The binder covered a largely helical surface of a pea (Pisum sativum) protein, the bifunctional inhibitor/plant lipid transfer protein/seed storage helical domain-containing protein. That surface ran from a leucine-rich N-terminal helix, across a loop, to helices mixing hydrophobic and charged side chains. Every structure and binding outcome here was computed, not measured.

Target: MKKQQMKLGSLLLLVVLMMSCRLKLSNGMSLCNMNEDGLDACKPSVTQPEPTKPTPKCCEALTGADLQCLCSYKNSAELPLLGIDPTLAASLPKECNLTPPANCD

Starting binder, a 93-residue minibinder: NNLYEEAEEVYFFLADEFKKVKNDEDYDKLLDMILEYIIYLKNIYDENKELGEEVLFGFELLLTLIEMIGAKRPSPDLFLLYMVVKRHIKIIN

Backbone model:
């Protein structure tokens, strides 16, 4: 495939993209004490149509997480965009033998 | 305009808006604009699969912007947008 003809500005953006990929390896952003690895480990257990039983890695990430904080995102527009089923997500702590947060059904 | 030029224009517009952020309200407005653009790109791809490369370029630039913002002003809401963009890049690839 030939790339579309690019202006100098577009070339600069490609260079920025390459540098950004390197920088994200050093970034420690998280949601409610769940980092990217923890969220990725739990995604198969909260995604339809064939959710899987949570792995030990997923359950360990949930054990370290702030479950009440995670509950505050249950109605966010981002959950459907992530492919997360909110009902499966609400059930996940019980699947890991953790106490679910209050009012998160 | 074509989607490549649009993505470049949106990138520089949002980067400039980030430079102007002075408080949490400005920051939240910026994140709302990013989310709106994510939804815009998603809807284009959902209706026009042949535009996958163009939409992918838009998401890749947006990922770069999000990482740049996060290097200076990380937040849980920004991280959520990061995860959304990454997912959509994987869907197209």
């Amino acid at each position: 495939m030939k790339k579309q003809q690019m202006k100098l500005g577009s070339l600069l953006l490609l260079v920025v993209l390459m540098m950004s990929c390197r920088l994200k390896l050093s970034n420690g952003m998280s949601l409610c004490n769940m980092n990217e690895d923890g969220l990725d480990a739990c995604k198969p257990s909260v995604t339809q149509p064939e959710p899987t039983k949570p792995t030990p890695k997923c359950c360990e990430a949930l054990t370290g997480a702030d479950l009440q904080c995670l509950c505050s995102y249950k109605n966010s527009a981002e959950l459907p965009l992530l492919g997360i089923d909110p009902t499966l997500a609400a059930s996940l702590p019980k699947e890991c033998n953790l106490t679910p947060p209050a009012n998160c059904d | 305009n074509n989607l490549y030029e649009e993505a470049e224009e949106v990138y520089f517009f949002l980067a400039d808006e980030f430079k102007k952020v002075k408080n949490d309200e400005d920051y939240d407005k910026l994140l709302d604009m990013i989310l709106e653009y994510i939804i815009y790109l998603k809807n284009i791809y959902d209706e026009n699969k042949e535009l996958g490369e163009e939409v992918l370029f838009g998401f890749e630039l947006l990922l770069t912007l999000i990482e740049m913002i996060g290097a200076k002003r990380p937040s849980p809401d920004l991280f959520l947008l990061y995860m959304v963009v990454k997912r959509h890049i994987k869907i197209i690839n």

Each variant was compared with the parent sequence, the best design up to that point.

## Variant 1: Y11F

Y11F removed the hydroxyl from a tyrosine in the binder's first helix that had no lasting target contact. Predicted affinity was essentially unchanged, and the parent sequence stayed. The phenylalanine lay against target L14 and L17, a chemically suitable pairing that apparently added little.

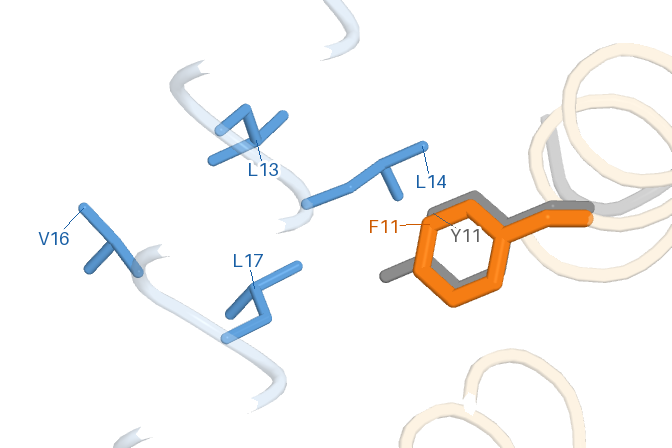
Y11F beside target L14 and L17, with the old side chain gray, the new one orange and target residues blue. Only one of the repeated predictions is pictured each time, with dashes for its possible hydrogen bonds; the discussion ignores those that don't recur across predictions.

## Variant 2: E60D

E60, in the binder's third helix, had no consistent partner on the target, and E60D shortened it while keeping its charge. The edit was predicted to be harmless but was not kept. The aspartate formed a salt bridge with target R22, perhaps worth little because water competes for exposed charges.

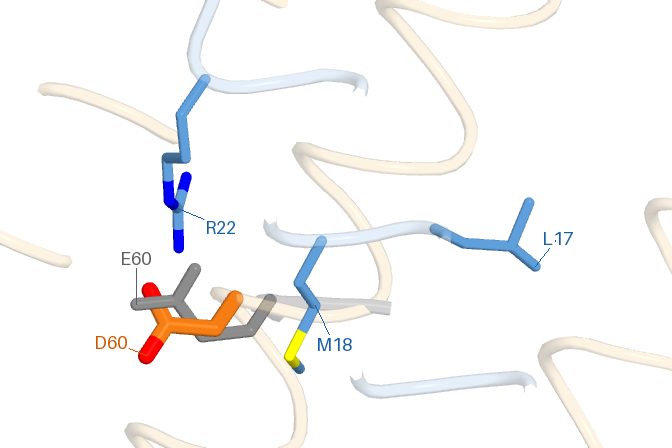
E60D with target L17, M18 and R22.

## Variant 3: F57L

F57L replaced a third-helix ring that only grazed target L14. The predicted effect was neutral, so the phenylalanine remained. The leucine made no steady contact, suggesting that little had depended on that light touch.

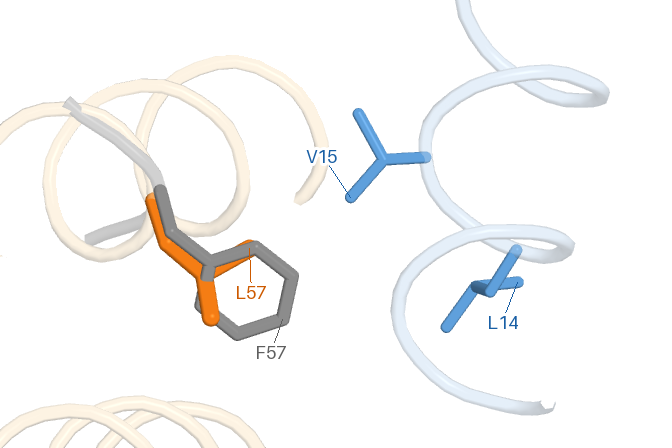
F57L with target L14 and V15.

## Variant 4: L61A and P76D

L61A trimmed a third-helix leucine with no stable target contact. P76D replaced a proline at the start of the fourth helix that brushed target S30, L31 and Y73. Predicted affinity rose, and this variant became the parent sequence.

A61 still lacked a steady partner, whereas D76 rested against target L31 and hydrogen-bonded to the backbone of target C32. Aspartate can accept a bond from a loop's backbone amide, which proline's side chain cannot. That is a plausible source of the gain, although neither edit was tried alone.

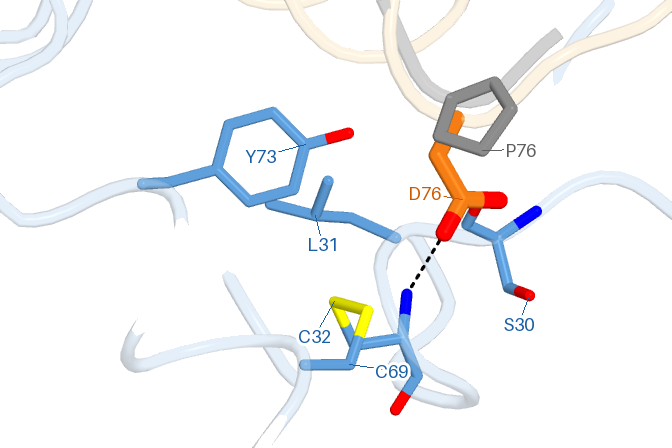
P76D with target S30, L31, C32 and Y73.

## Variant 5: E8K and V84L

E8K reversed the charge of a first-helix residue lying against target L11. V84L enlarged a fourth-helix valine nestled among target E78, L81 and L82. Predicted affinity fell sharply, and both edits were dropped.

K8 lay against target S10, and L84 kept the two leucines but lost E78. Binder I39 reached target L81, while binder L81 and H88 lost their contacts. The larger leucine may have disturbed a close fit, or the lysine may have been unwelcome near target K7.

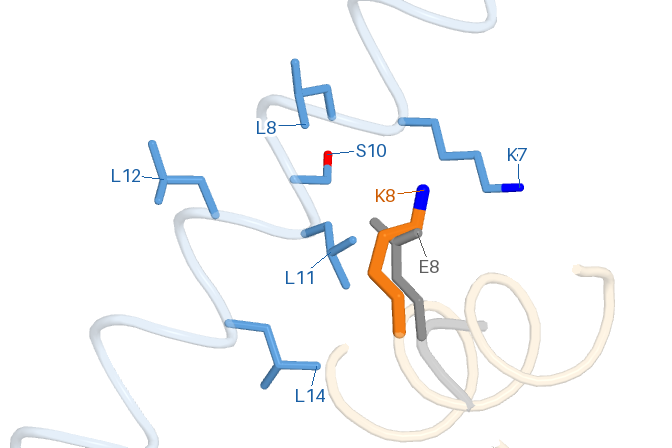
E8K with target K7, S10 and L11.

## Variant 6: F79N and L80F

These edits altered neighbours in the fourth helix. F79 had spread over target M29, S30, L31, N35, E36 and L39, and L80 had touched target Y73 and E78. The predicted effect was strongly negative, and the parent sequence stood.

The binder shifted on the target. N79 hydrogen-bonded to the backbone of target S30 but gave up N35, E36 and L39, while F80 additionally reached target L31, L79 and L82. Binder D76 lost its bond to target C32. Reduced hydrophobic cover at 79 and crowding at 80 could each have contributed.

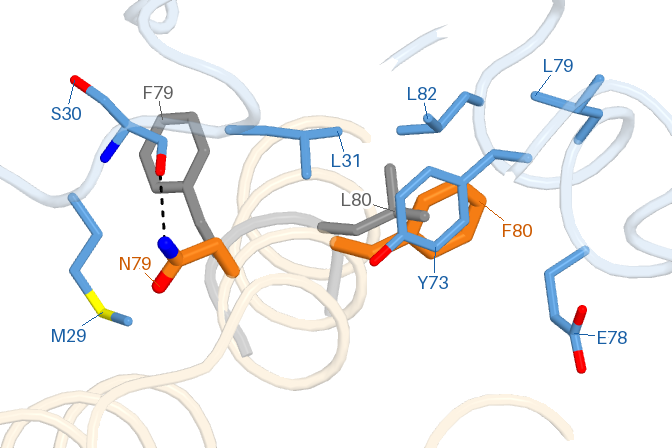
F79N and L80F with target M29, S30, L31, Y73 and E78.

## Variant 7: L35M and G70Y

L35M changed a second-helix leucine resting on target E78, and G70Y put a large ring on a third-helix glycine that skimmed target L25 and M29. The pair was predicted to be harmful and was discarded.

M35 touched target A77, E78 and L81, and Y70 met target M29 and hydrogen-bonded to the S30 backbone. However, binder P74 left M29, and binder D76 lost its bond to target C32. The new contacts may have displaced more useful ones, though neither edit could be singled out.

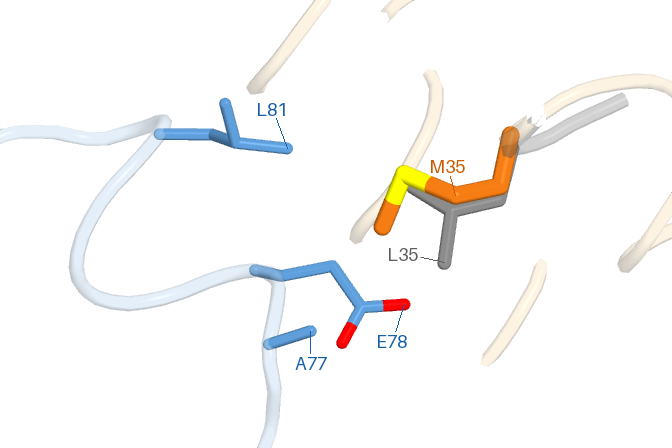
L35M with target A77, E78 and L81.

## Variant 8: L35Q and F79M

L35Q made the binder's leucine against target E78 polar. F79M put a flexible chain in place of the ring spanning the target's M29–L31 loop, N35, E36 and L39. Predicted affinity stayed about level, and the pair was not adopted.

Q35 hydrogen-bonded to target E78, while M79 kept the loop and E36 but released N35 and L39. Either both edits mattered little or their effects cancelled.

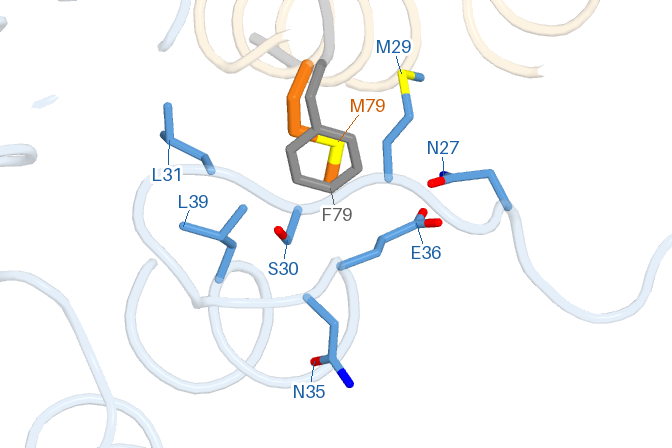
F79M, made alongside L35Q, with target M29, L31, E36 and L39.

## Variant 9: F79M

F79M was next made alone, replacing the same broadly contacting ring while binder L35 stayed. Predicted affinity was higher, and the edit entered the parent sequence.

M79 again covered target M29, S30, L31 and E36. Binder D76 gained packing against target C32 and Y73, and binder F12 against target S10. Methionine's flexibility probably let its surroundings settle closer, even though it reached less of the target itself. The comparison also implied that L35Q had offset this benefit, despite its hydrogen bond.

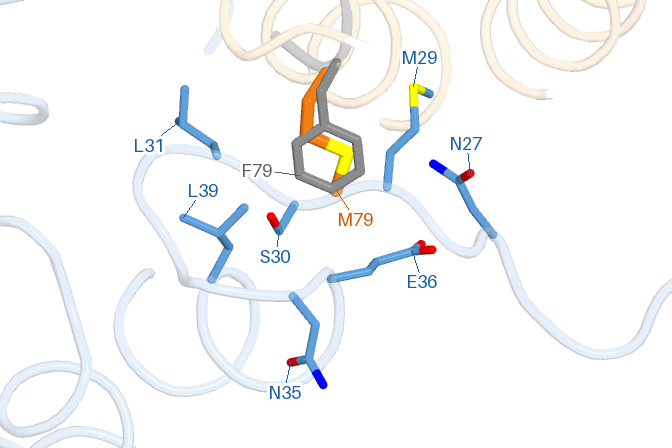
F79M with target M29, S30, L31 and E36.

## Variant 10: L80F

L80F, now on its own, enlarged the binder's leucine against target Y73 and E78. Predicted affinity was lower, so the leucine was retained.

The ring added contacts with target L31, L79 and L82, but binder L81 and V84 both lost hold of target E78. Extra bulk seemed to wedge the following turn of the helix away, which may also explain part of the loss in variant 6.

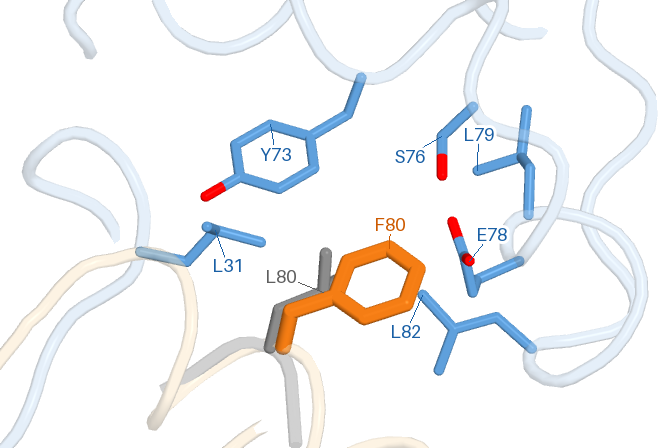
L80F with target L31, Y73, E78, L79 and L82.

## Variant 11: Y11M

By this stage binder Y11 lay against target L14 and L17, and Y11M removed its ring. Predicted affinity hardly moved, and the tyrosine stayed. The methionine found no steady partner, and binder E5 and E8 lost their polar links to target K7 and S10. As in variant 1, this edge of the interface appeared forgiving.

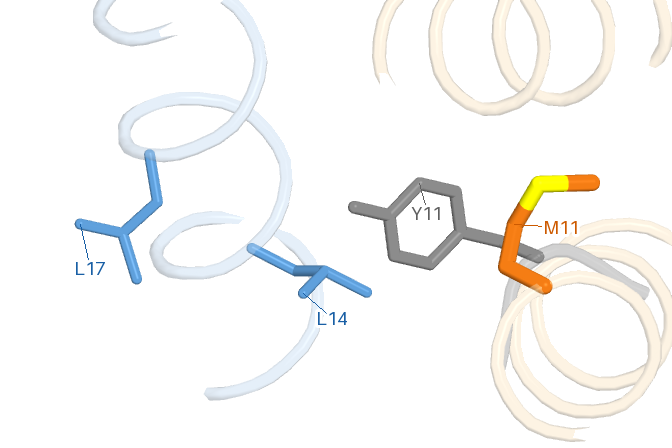
Y11M with target L14 and L17.

## Variant 12: S75Y and M79I

S75Y enlarged a binder loop residue that lightly touched target S30. M79I put a branched side chain in place of the methionine covering the target's M29–L31 loop and E36. The pair was predicted to be very harmful and was set aside.

Y75 still only grazed S30. I79 recovered target N35 and L39, but binder D76 lost its bond to the target C32 backbone. A stiff isoleucine or a bulky tyrosine may have unseated the start of the helix.

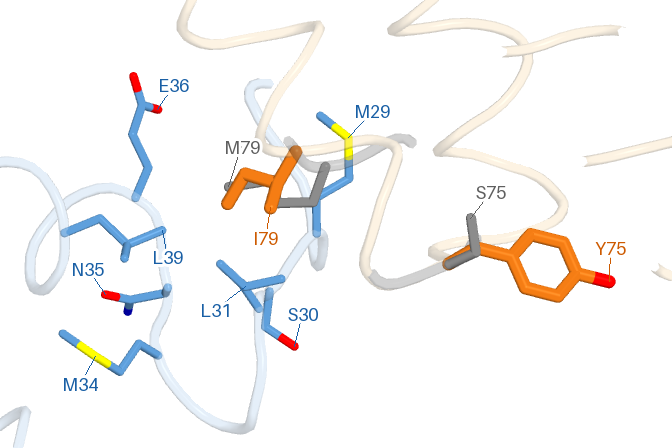
M79I and S75Y with target M29, S30, L31, N35 and L39.

## Variant 13: E60H

E60H swapped the binder's glutamate, now resting on target M18, for histidine. The predicted effect was negligible, and the edit was not carried forward. H60 made only glancing contact with target M18 and R22. Together with E60D, this suggested that position 60 did not need a particular charge.

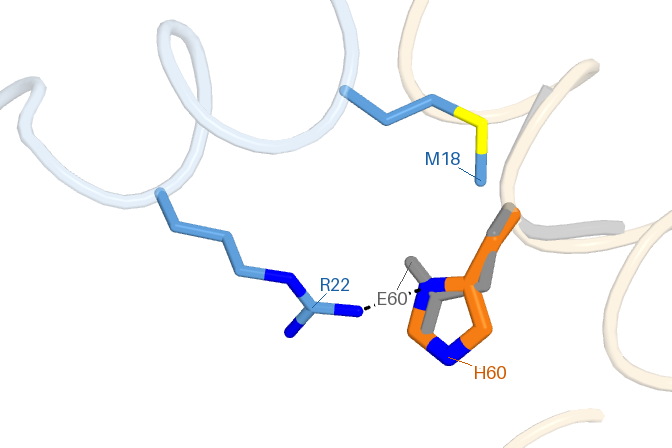
E60H with target M18 and R22.

## Variant 14: L78F

L78F enlarged a fourth-helix leucine that sat against target M29. Predicted affinity fell, leaving the parent sequence in place. The ring scarcely reached M29, and binder P74 lost its own contact there. The rigid, flat side chain probably fitted poorly around that methionine.

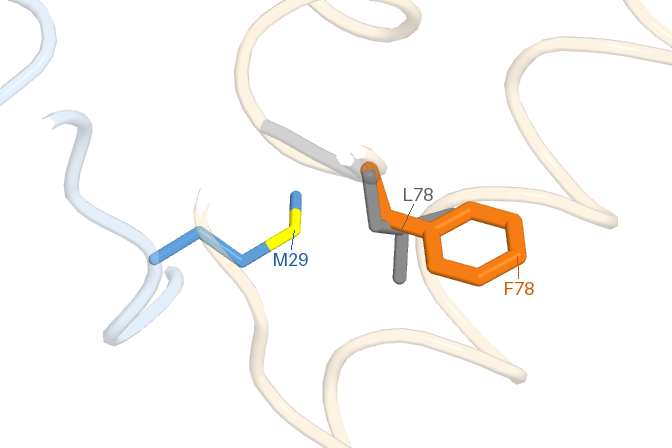
L78F with target M29.

## Variant 15: A61I and L78M

A61I enlarged a binder alanine that now touched target L14, and L78M changed the leucine against target M29. Together they were predicted to be harmless, but neither was kept.

I61 had no lasting contact, and binder E5 lost its salt bridge to target K7. M78 preserved the packing on M29, consistent with this position accepting an aliphatic chain more readily than a ring.

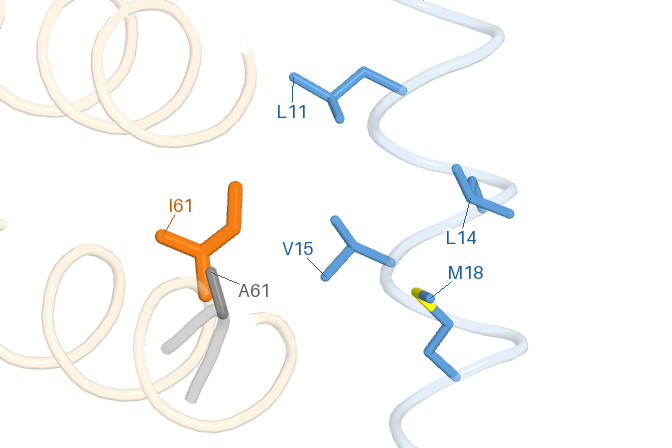
A61I with target L11, L14, V15 and M18.

## Variant 16: D76F and Y82S

D76F replaced the binder's aspartate that bonded to the target C32 backbone and touched L31 and Y73. Y82S shrank a fourth-helix tyrosine that lay on target N27 and M29 and hydrogen-bonded to E36. Predicted affinity was far lower, and the variant was rejected.

The model could not place the binder reliably, so no new contacts could be assigned. Removing two hydrogen-bonding anchors at once was a likely cause, but their shares remained unknown.

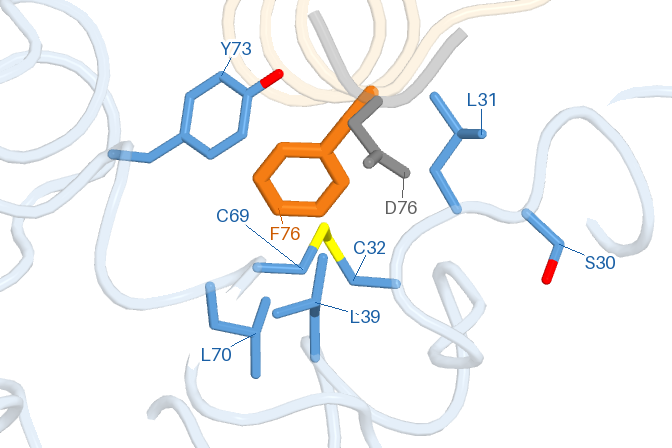
D76F with target L31, C32 and Y73.

## Variant 17: P74L

P74L altered the loop leading into the binder's fourth helix, where the proline touched target M29. The predicted effect was severely negative, and the proline stayed. The leucine made no steady target contact. That loss alone hardly explained so large a drop; proline's rigidity may also have held the loop in a shape that positioned the helix.

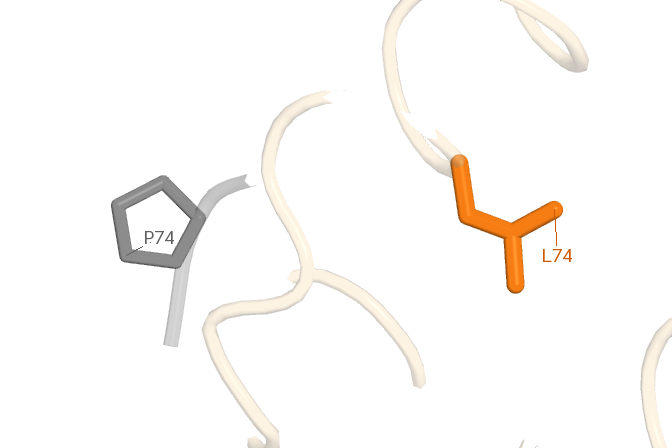
P74L, with the old binder laid onto the new pose and no target residue close enough to draw.

## Variant 18: K86M

K86M removed the charge from a fourth-helix lysine that formed a salt bridge with target E36. Predicted affinity was about the same, and the parent sequence was retained. The methionine only brushed E36. The bridge seemed dispensable, perhaps because binder Y82 offered that glutamate another polar partner.

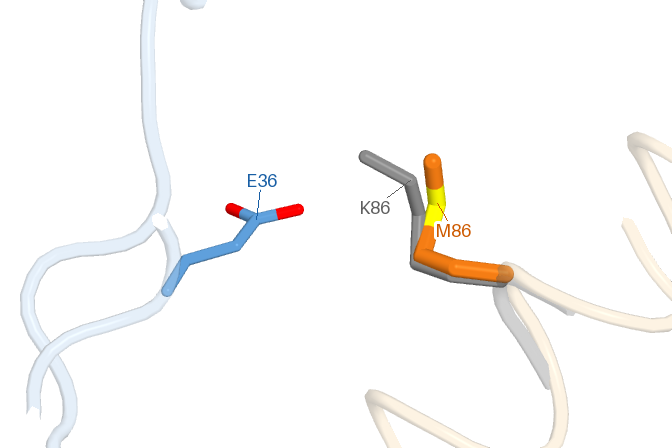
K86M with target E36.

## The resulting design

The best design overall was variant 9, carrying L61A, P76D and F79M. Its predicted affinity was much higher than that of the starting binder, and its interface was modelled with confidence.

Final binder: NNLYEEAEEVYFFLADEFKKVKNDEDYDKLLDMILEYIIYLKNIYDENKELGEEVLFGFEALLTLIEMIGAKRPSDDLMLLYMVVKRHIKIIN

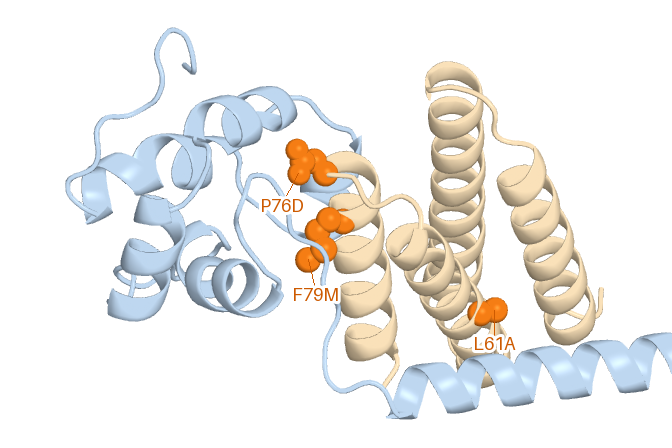
The final complex, with the target pale blue, the binder pale orange and side chains that differ from the start as orange spheres.

## What the target wants

The predictions favored an interface carried by the binder's fourth helix and the loop before it. They preferred proline at 74 and leucine or methionine at 78, both against target M29, flexible methionine at 79 over the target's loop, and leucine at 80 against target Y73 and E78. With less certainty, because these edits came in pairs, they favored aspartate at 76 to bond with the target C32 backbone, tyrosine at 82 by target E36, compact valine at 84 against target L81 and L82, and leucine over glutamine at 35.

Binder positions 11, 57, 60 and 86 tolerated the substitutions tried, and neither adding a salt bridge at 60 nor removing one at 86 mattered much. The predictions argued against rings at 78 and 80, against replacing P74 with leucine, and against gaining contacts at the expense of the existing fit around the target's M29–C32 loop and E78.